# Mutational analysis of an antibody Fv designed against GroES

The target was GroES, the bacterial co-chaperonin that caps the GroEL folding chamber. The site lay on its β-strands and adjoining loops, where aliphatic side chains sit among lysines and aspartates.

GroES sequence: MKIRPLHDRVIIKRKEAESKSAGGIVLTGSAAGKSTRGKVLAVGNGRILDNGETKPLDVKIGDIVIFNDGYGVKVEKIDNDEVLIMSESDILAIVEK

Starting Fv: VH: QVQLVQSGAEVKKPGSSVKVSCKASGGSVSELGISWVRQAPGQGLEWMGWIFPKYGLKNYAQKFQGRVIITADESSNTAYMELNSLKSEDTAVYYCAKAFDDGGPFPILLGNNGFDIWGQGTMVTVSS VL: DIVLTQTPLSLPVSLGDQASISCRSSQSILDVFNKDVLHWYLQKPGQSPKLLIYKVSNRFSGVPDRFSGSGSGTDFTLKISRVEAEDLGVYFCSQSHEDYPITFGAGTKLELK

Predicted starting complex, target first:
Amino acid sequence: MKIRPLHDRVIIKRKEAESKSAGGIVLTGSAAGKSTRGKVLAVGNGRILDNGETKPLDVKIGDIVIFNDGYGVKVEKIDNDEVLIMSESDILAIVEK
Amino acid sequence: QVQLVQSGAEVKKPGSSVKVSCKASGGSVSELGISWVRQAPGQGLEWMGWIFPKYGLKNYAQKFQGRVIITADESSNTAYMELNSLKSEDTAVYYCAKAFDDGGPFPILLGNNGFDIWGQGTMVTVSS
Amino acid sequence: DIVLTQTPLSLPVSLGDQASISCRSSQSILDVFNKDVLHWYLQKPGQSPKLLIYKVSNRFSGVPDRFSGSGSGTDFTLKISRVEAEDLGVYFCSQSHEDYPITFGAGTKLELK
């Protein structure tokens, strides 16, 4: 089964939250929190503009992004993996190499 | 079933360029993730880079950045690898190889499964 | 870059022997879905590599069940339960983690004693 997000949507795998620090502090339970970083699994073909043209996304497959984990983010389970579906506007930054 | 057929052996002088072709059949080159891998005589395998036209993905190993150009031409259903500024250490068999699609739902997964179909290889000899 | 270290580099056998080849990665190769992206190829003389096993233990289509793969963390193993003449050649492990260039082990030559 192949999954393609429509328009300017992106499918993201949320990165695991830091469960312990490099200094040895263990973050468990409620202190671990959900990460707002994720890896881009798939991208849509782009946003359809008022003139009918398609603007491709700035986000690419494989990017690490920082996103706004809010109301418009859809959580979906595909092949026993939890993924996030969101608009490009919910993506705040690309973590560059 | 996809098959990959490569162009014939080449003998080149140092400082020149080579362009090896990889013709796909049984599928569209634009729907395939194609890598280029070389093997110097008596040596192991070295990944050079890949292209996946459907997703606009192209990436080169850092060792070859600036010398290698990987392209695909949908009209001829052929992928190409061009290696510039050839040196004697570029003497190798050059393979094109297709990413294995195990039916996973996301395009990132195609890069993670290894190569299920390989071309027959193209010997490139660089000598003065 | 992720370095894959194969041992042994040469493995002399008699037909019918069990064979075991090790591949060790210099770091974790768990992908975005926590799968170890280690693969095994066989290259016979004068031929292209052929995929045997992908993602540690999944046997590729048409590969005999005498081939099996295992491992986790950084240590991975290919086993051949009873070596046949057609199994002779050079075995490579490979990793294909999405964040790193694809790399191969140096190879293990399976050859007759």
């Amino acid at each position: 089964m192949k999954i393609r997000p429509l328009h300017d949507r992106v499918i993201i795998k949320r990165k695991e939250a830091e469960s312990k620090s490099a200094g040895g502090i263990v973050l468990t339970g409620s202190a671990a929190g959900k990460s707002t970083r994720g890896k881009v699994l798939a991208v849509g073909n782009g946003r359809i503009l008022d003139n009918g043209e398609t603007k491709p996304l700035d986000v690419k497959i494989g990017d690490i992004v920082i996103f706004n984990d809010g109301y418009g983010v859809k959580v979906e389970k595909i092949d026993n993996d939890e993924v996030l579906i969101m608009s490009e506007s919910d993506i705040l930054a690309i973590v560059e190499k | 079933q996809v098959q990959l057929v490569q162009s014939g052996a080449e003998v080149k002088k140092p400082g020149s360029s080579v362009k090896v072709s990889c013709k796909a059949s049984g599928g569209s080159v634009s729907e395939l993730g194609i890598s280029w891998v070389r093997q110097a005589p008596g040596q192991g395998l070295e990944w050079m880079g890949w292209i996946f036209p459907k997703y606009g993905l192209k990436n080169y190993a850092q060792k070859f950045q600036g010398r290698v150009i990987i392209t695909a031409d949908e009209s001829s259903n052929t992928a190409y690898m061009e290696l510039n500024s050839l040196k004697s250490e570029d003497t190798a068999v050059y393979y094109c190889a297709k990413a294995f699609d195990d039916g996973g739902p996301f395009p990132i997964l195609l890069g993670n499964n290894g190569f299920d179909i390989w071309g027959q290889g193209t010997m490139v000899t660089v000598s003065s | 870059d992720i370095v894959l270290t194969q041992t042994p580099l040469s493995l002399p056998v008699s037909l019918g022997d069990q064979a075991s080849i090790s591949c060790r990665s210099s770091q974790s190769i768990l992908d975005v879905f926590n799968k170890d992206v280690l693969h095994w190829y066989l290259q016979k003389p004068g031929q292209s590599p052929k995929l045997l096993i992908y993602k540690v233990s999944n046997r590729f289509s048409g590969v005999p069940d005498r081939f099996s793969g295992s491992g986790s963390g950084t240590d991975f193993t290919l086993k051949i339960s009873r070596v046949e003449a057609e199994d002779l050649g050079v075995y490579f492990c490979s990793q294909s983690h999405e964040d790193y260039p694809i790399t191969f082990g140096a190879g293990t030559k399976l050859e007759l004693k």

Every structure and binding effect described here was computed, not measured. Numbering is sequential along each chain; binder residues carry the prefix VH or VL, and unprefixed residues belong to GroES.

In the starting model, CDR-H3 lay across Ile3, Ile11, Leu41, Ile61, Ile78 and Val83, with CDR-H2 beside Ile61 and the light chain around Lys13 and Lys39. Each mutant was compared with its parent, the best design at that point, which was replaced only where stated.

## VH G111L

After G111L in CDR-H3, the binder showed a predicted loss in affinity. Neither glycine nor leucine made steady contact with GroES. Despite gains elsewhere, VH Phe106 lost Ile3 and VH Pro107 lost Ala42 and Ile61, suggesting that the added bulk disturbed the loop.

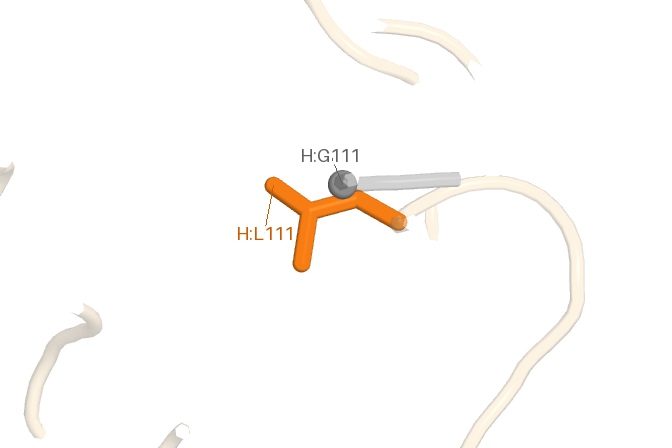
VH G111L, with the old side chain gray and the new one orange; GroES residues, blue in other close-ups, are too distant to appear. Only one of the repeated predictions is pictured each time, with dashes for its possible hydrogen bonds; the text goes by what most predictions agree on, which may be fewer bonds.

## VH F106I and P107V

With F106I and P107V in CDR-H3, interaction was predicted to be strongly disfavoured. VH Phe106 had occupied a hydrophobic patch formed by Ile3, Ile11, Leu41, Ile78 and Val83, while VH Pro107 had rested on Ala42 and Ile61. The mutant could not be placed reliably, and the effects of the two mutations were inseparable.

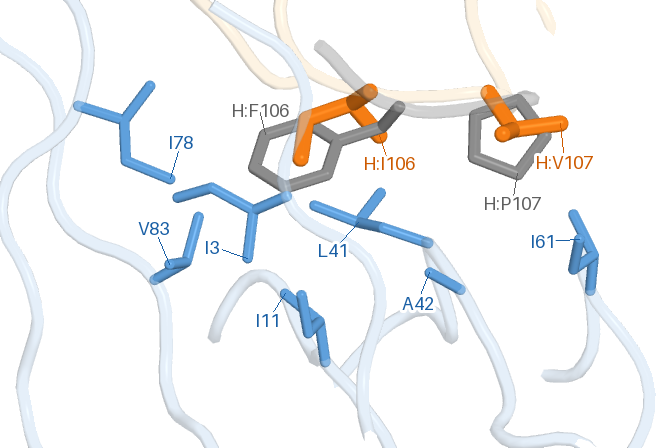
VH F106I and P107V with GroES Ile3, Ile11, Leu41, Ala42, Ile61, Ile78 and Val83.

## VH P107A

Modelled binding by the P107A mutant trailed that of the parent. Alanine gave up the proline's contacts with Ala42 and Ile61, and neighbouring VH Phe106 lost Ile3 and Ile78. The proline ring probably supplied both a nonpolar surface and a backbone restraint that positioned its neighbour.

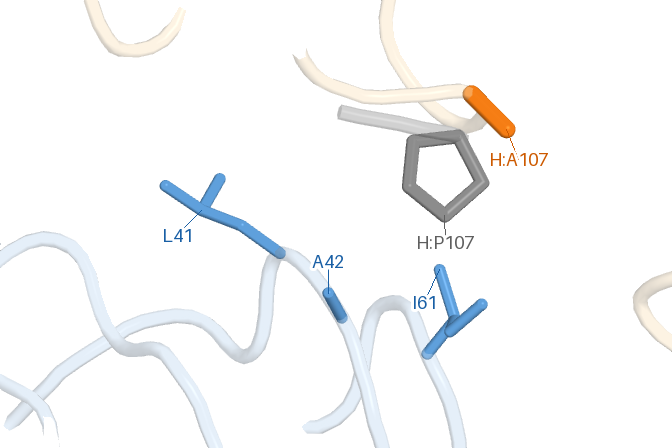
VH P107A with GroES Leu41, Ala42 and Ile61.

## VH K58T

K58T in CDR-H2 appeared to have little effect on predicted binding. Neither residue engaged GroES steadily, which may explain why the positive charge was dispensable.

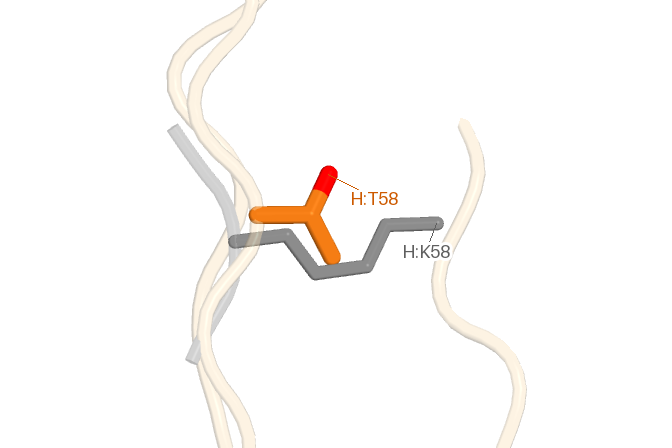
VH K58T, with no GroES residue near enough to draw.

## VH I108F and VL E98D

After I108F in CDR-H3 and E98D in CDR-L3, the binder showed a predicted gain in affinity and became the parent. VH Phe108 kept the isoleucine's contacts with Lys39, Leu41 and Ile61, reached Gly62, and formed a main-chain hydrogen bond with the Leu41 backbone. The shorter VL Asp98 no longer packed against Lys39 but retained the salt bridge.

Some contacts lapsed, including VH Phe106 with Ile3 and the hydrogen bond between VH Gly103 and Met1. The aromatic ring may have seated the loop better against the Leu41 strand, although neither mutation was tested alone.

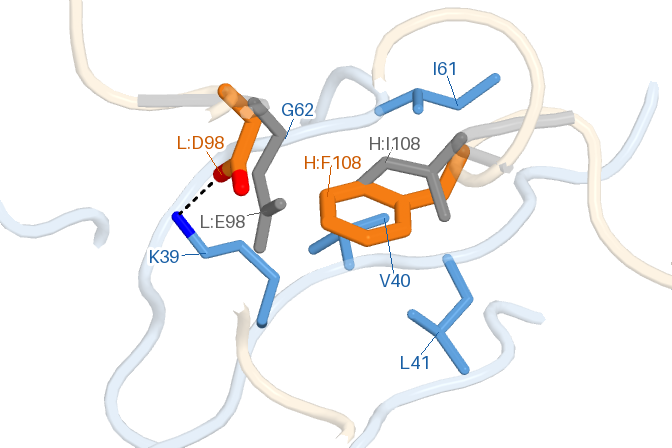
VH I108F and VL E98D with GroES Lys39, Val40, Leu41, Ile61 and Gly62.

## VL V37T

With V37T in CDR-L1, the computed interaction was essentially unaffected. Threonine is a polar residue of nearly the same shape as valine, and neither made a stable contact with GroES.

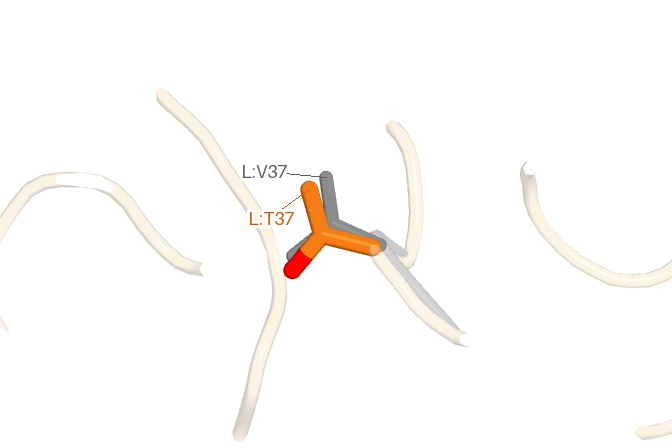
VL V37T, with no GroES residue close enough to be shown.

## VH D101I and F106W

Predicted binding by the D101I/F106W mutant fell far behind that of the parent. Isoleucine removed the salt bridge from VH Asp101 in CDR-H3 to Lys2, and the like-charged VH Lys54 now lay near that lysine. VH Trp106 touched the same residues as the phenylalanine, but the backbone hydrogen bonds from VH Gly104 to Lys2 and VH Pro105 to Ile3 disappeared. The lost charge, the larger ring or both could have loosened the hold on the target's N-terminus.

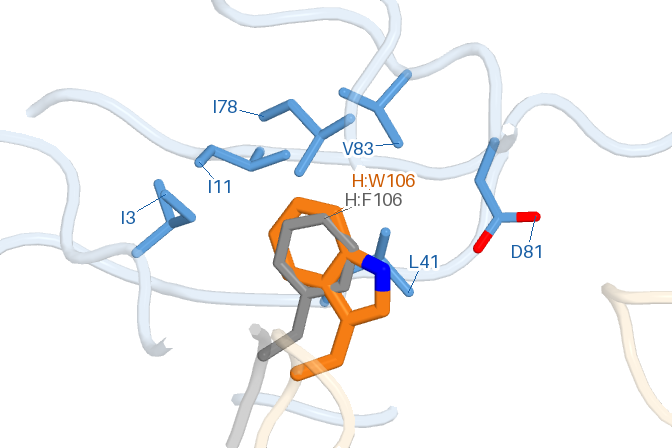
VH F106W with GroES Ile3, Ile11, Leu41, Ile78, Asp81 and Val83.

## VH Y55S and G56N

Y55S with G56N in CDR-H2 appeared to leave modelled binding unchanged. VH Ser55 only grazed Ile61, against which the tyrosine had packed, and VH Asn56 lost the glycine's marginal contact with Lys60. These contacts seemed to contribute little.

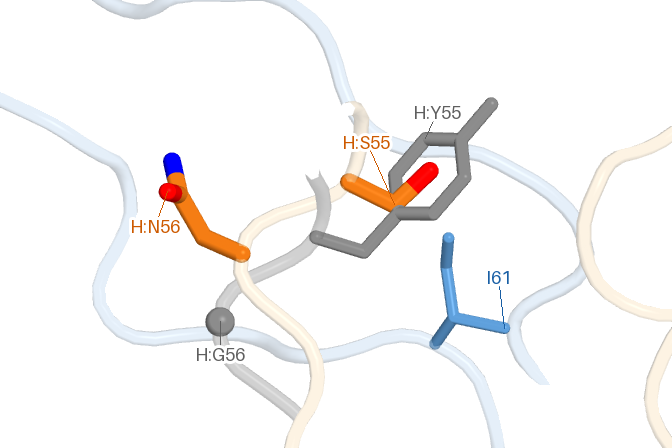
VH Y55S and G56N with GroES Ile61.

## VH G56A and F106N

After G56A and F106N, the binder showed a large loss in computed affinity. VH Ala56 brushed Lys60 as glycine had, whereas VH Asn106 lost hold of the hydrophobic patch. The pose shifted, and the backbone hydrogen bonds to Lys2 and Ile3 broke. A small polar amide is a poor partner for aliphatic side chains, making F106N the likelier cause.

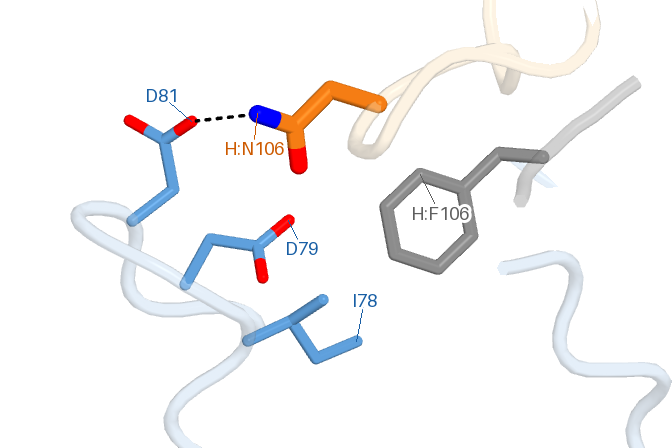
VH F106N with GroES Ile78, Asp79 and Asp81, with the parent superimposed on the mutant's pose.

## VH L57V and F106Q

With L57V and F106Q, interaction was predicted to be heavily disfavoured. No reliable pose emerged, so the new contacts were unknown. Because VH Leu57 in CDR-H2 had only skimmed Lys60 and Ile61, the polar replacement of VH Phe106 was the more plausible explanation.

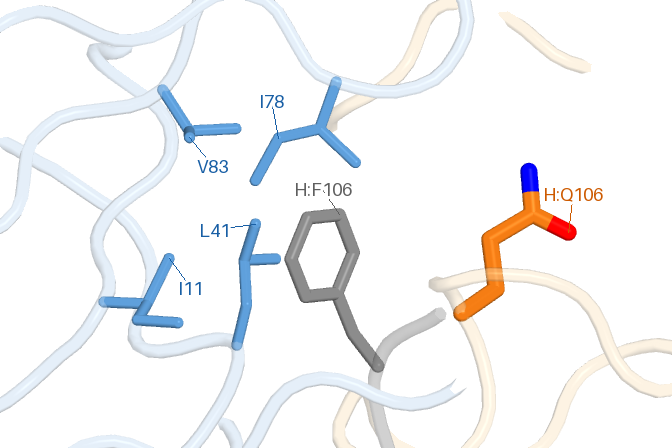
VH F106Q with GroES Ile11, Leu41, Ile78 and Val83, with the mutant superimposed on the parent's pose.

## VH F108I and F115L

Computed binding by the F108I/F115L mutant trailed that of the parent. The restored VH Ile108 kept Lys39 and Leu41 but lost Ile61, Gly62 and the hydrogen bond to Leu41, and VH Pro107 left Ala42. VH position 115, also in CDR-H3, made no steady contact with either side chain. This was consistent with an aromatic preference at VH 108, though an indirect effect of F115L remained possible.

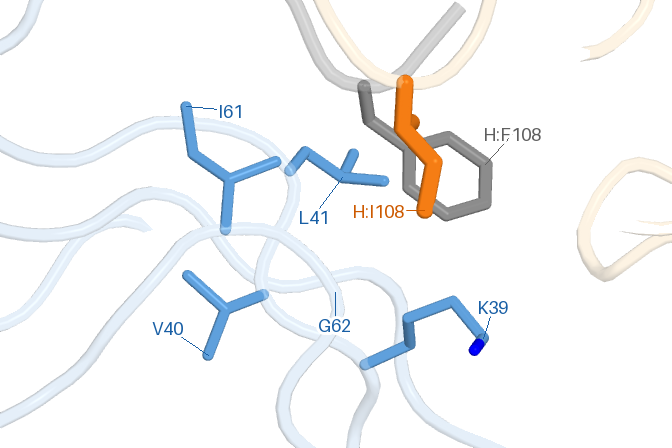
VH F108I with GroES Lys39, Val40, Leu41, Ile61 and Gly62.

## VH L57V and F108L

L57V with F108L appeared to impair predicted binding. VH Val57 remained peripheral, lightly touching only Ile61. VH Leu108 lost Gly62 but preserved the other contacts of the phenylalanine, including the Leu41 hydrogen bond. That bond was thus apparently insufficient to match the parent, and the broad ring may itself have mattered, although L57V could have contributed.

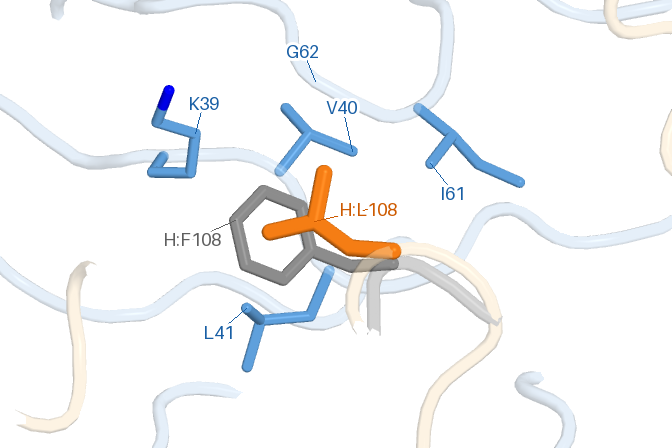
VH F108L with GroES Lys39, Val40, Leu41, Ile61 and Gly62.

## VH G111L in the I108F/E98D background

After G111L, the binder showed a gain in predicted affinity and became the parent. Where glycine had made no steady contact, VH Leu111 packed against Ile61, a natural aliphatic partner. The same mutation had been unfavourable in the starting Fv, so its value depended on VH I108F, VL E98D or both, perhaps through a change in how CDR-H3 was seated.

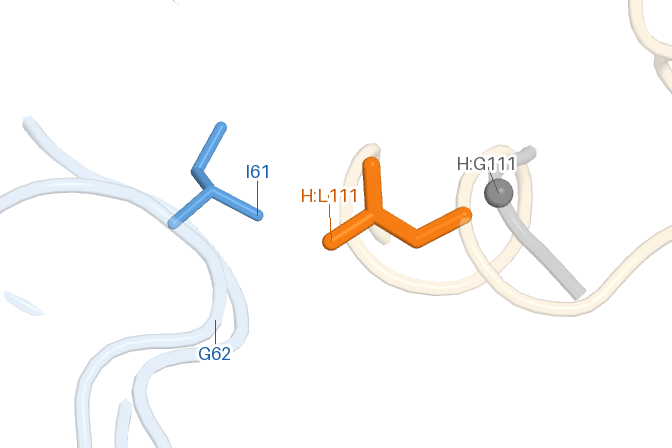
VH G111L with GroES Ile61 and Gly62.

## VH F106I

With F106I alone, the modelled interaction was strongly disfavoured. VH Ile106 held Ile11 and Leu41 and gained Ile3, but did not reach Ile78 or Val83. Other binder contacts moved toward Lys2 and away from Ala42, Lys60 and Ile61. Hydrophobicity alone therefore seemed inadequate, and spanning the patch probably required the length and flat shape of phenylalanine.

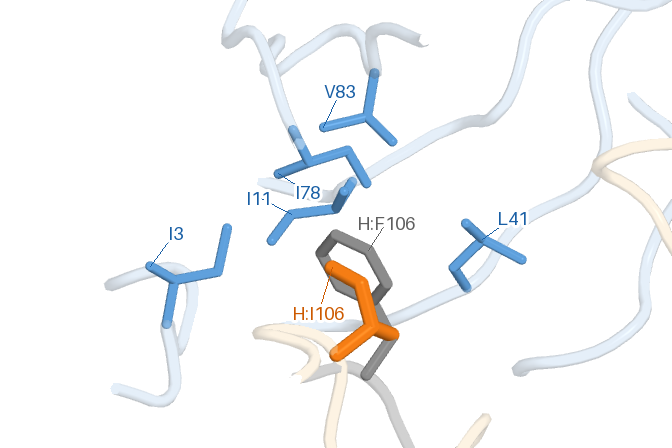
VH F106I with GroES Ile3, Ile11, Leu41, Ile78 and Val83.

## VH P105L and F108Y

Predicted binding by the P105L/F108Y mutant surpassed that of the parent, and both CDR-H3 mutations were carried forward. VH Leu105 kept the main-chain hydrogen bond with Ile3 but lost the proline's packing against Ile78 and Asp79. VH Tyr108 retained Lys39, Leu41 and the backbone hydrogen bond while releasing Ile61 and Gly62.

These local losses did not explain the improvement. It may have arisen nearby, where VH Phe106 regained Ile3 and both VH Pro107 and VH Leu110 met Lys2. Neither mutation could be credited individually.

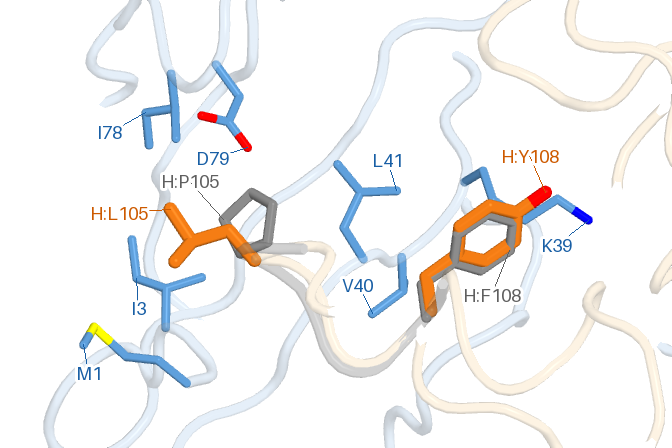
VH P105L and F108Y with GroES Met1, Ile3, Lys39, Val40, Leu41, Ile78 and Asp79.

## VH P107Y and Y108L

P107Y with Y108L appeared to impair computed binding severely. VH Tyr107 kept Lys2 but lost Ala42 and Ile61, while VH Leu108 gained Ile61 but lost the Leu41 hydrogen bond. VH Phe106 also parted from Ile3, and VH Leu111 from Ile61. Replacing the rigid proline and the adjacent aromatic residue together probably unsettled much of the loop.

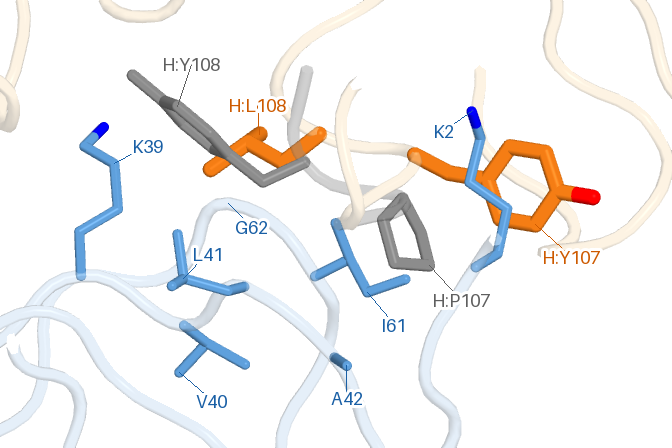
VH P107Y and Y108L with GroES Lys2, Lys39, Leu41, Ala42 and Ile61.

## VH Y55W and L111S

After Y55W and L111S, the binder showed a predicted loss in affinity. VH Trp55 kept Ile61 and added Lys2 and Arg4, but the small, polar VH Ser111 lost Ile61, and VH Gly56 and VH Leu57 disengaged from Lys60. Removal of the leucine or displacement of CDR-H2 by tryptophan may have outweighed the new contacts.

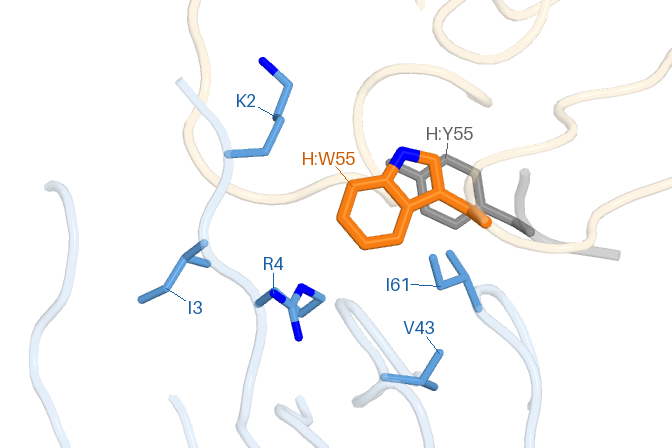
VH Y55W with GroES Lys2, Ile3, Arg4, Val43 and Ile61.

## Final design and preferences of the site

The best design carried VH P105L, I108Y and G111L with VL E98D. It was predicted to bind far better than the starting Fv, and its interface was modelled with confidence.

Final Fv: VH: QVQLVQSGAEVKKPGSSVKVSCKASGGSVSELGISWVRQAPGQGLEWMGWIFPKYGLKNYAQKFQGRVIITADESSNTAYMELNSLKSEDTAVYYCAKAFDDGGLFPYLLLNNGFDIWGQGTMVTVSS VL: DIVLTQTPLSLPVSLGDQASISCRSSQSILDVFNKDVLHWYLQKPGQSPKLLIYKVSNRFSGVPDRFSGSGSGTDFTLKISRVEAEDLGVYFCSQSHDDYPITFGAGTKLELK

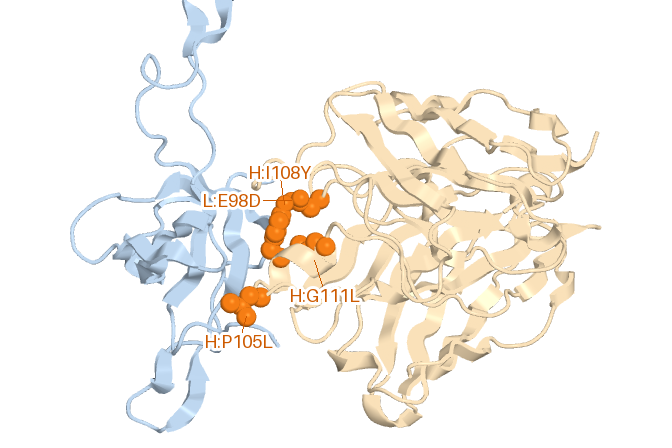
The final complex, with GroES pale blue, the Fv pale orange and side chains that differ from the start as orange spheres.

The predictions favoured an interface carried by CDR-H3. They pointed most clearly to phenylalanine at VH 106, spanning Ile3, Ile11, Leu41, Ile78 and Val83, followed by proline at VH 107 against Ala42 and Ile61. Phenylalanine or tyrosine was preferred at VH 108, beside Lys39 and Leu41, although that evidence came only from paired mutations. Leucine at VH 111 helped once it could reach Ile61, and either proline or leucine at VH 105 preserved the backbone bond to Ile3. Around this core, the favoured designs kept acidic residues facing lysines: VH Asp101 at Lys2, and VL Asp98 and VL Asp99 at Lys39 and Lys97.

The predictions argued against replacing VH Phe106 or VH Pro107, since every such mutant fared worse, and against aliphatic residues at VH 108. More tentatively, they disfavoured removing the charge of VH Asp101 or exchanging VH Leu111 for a small polar residue. The mutations tried at VH 58 and VL 37, which did not engage GroES, offered no predicted benefit.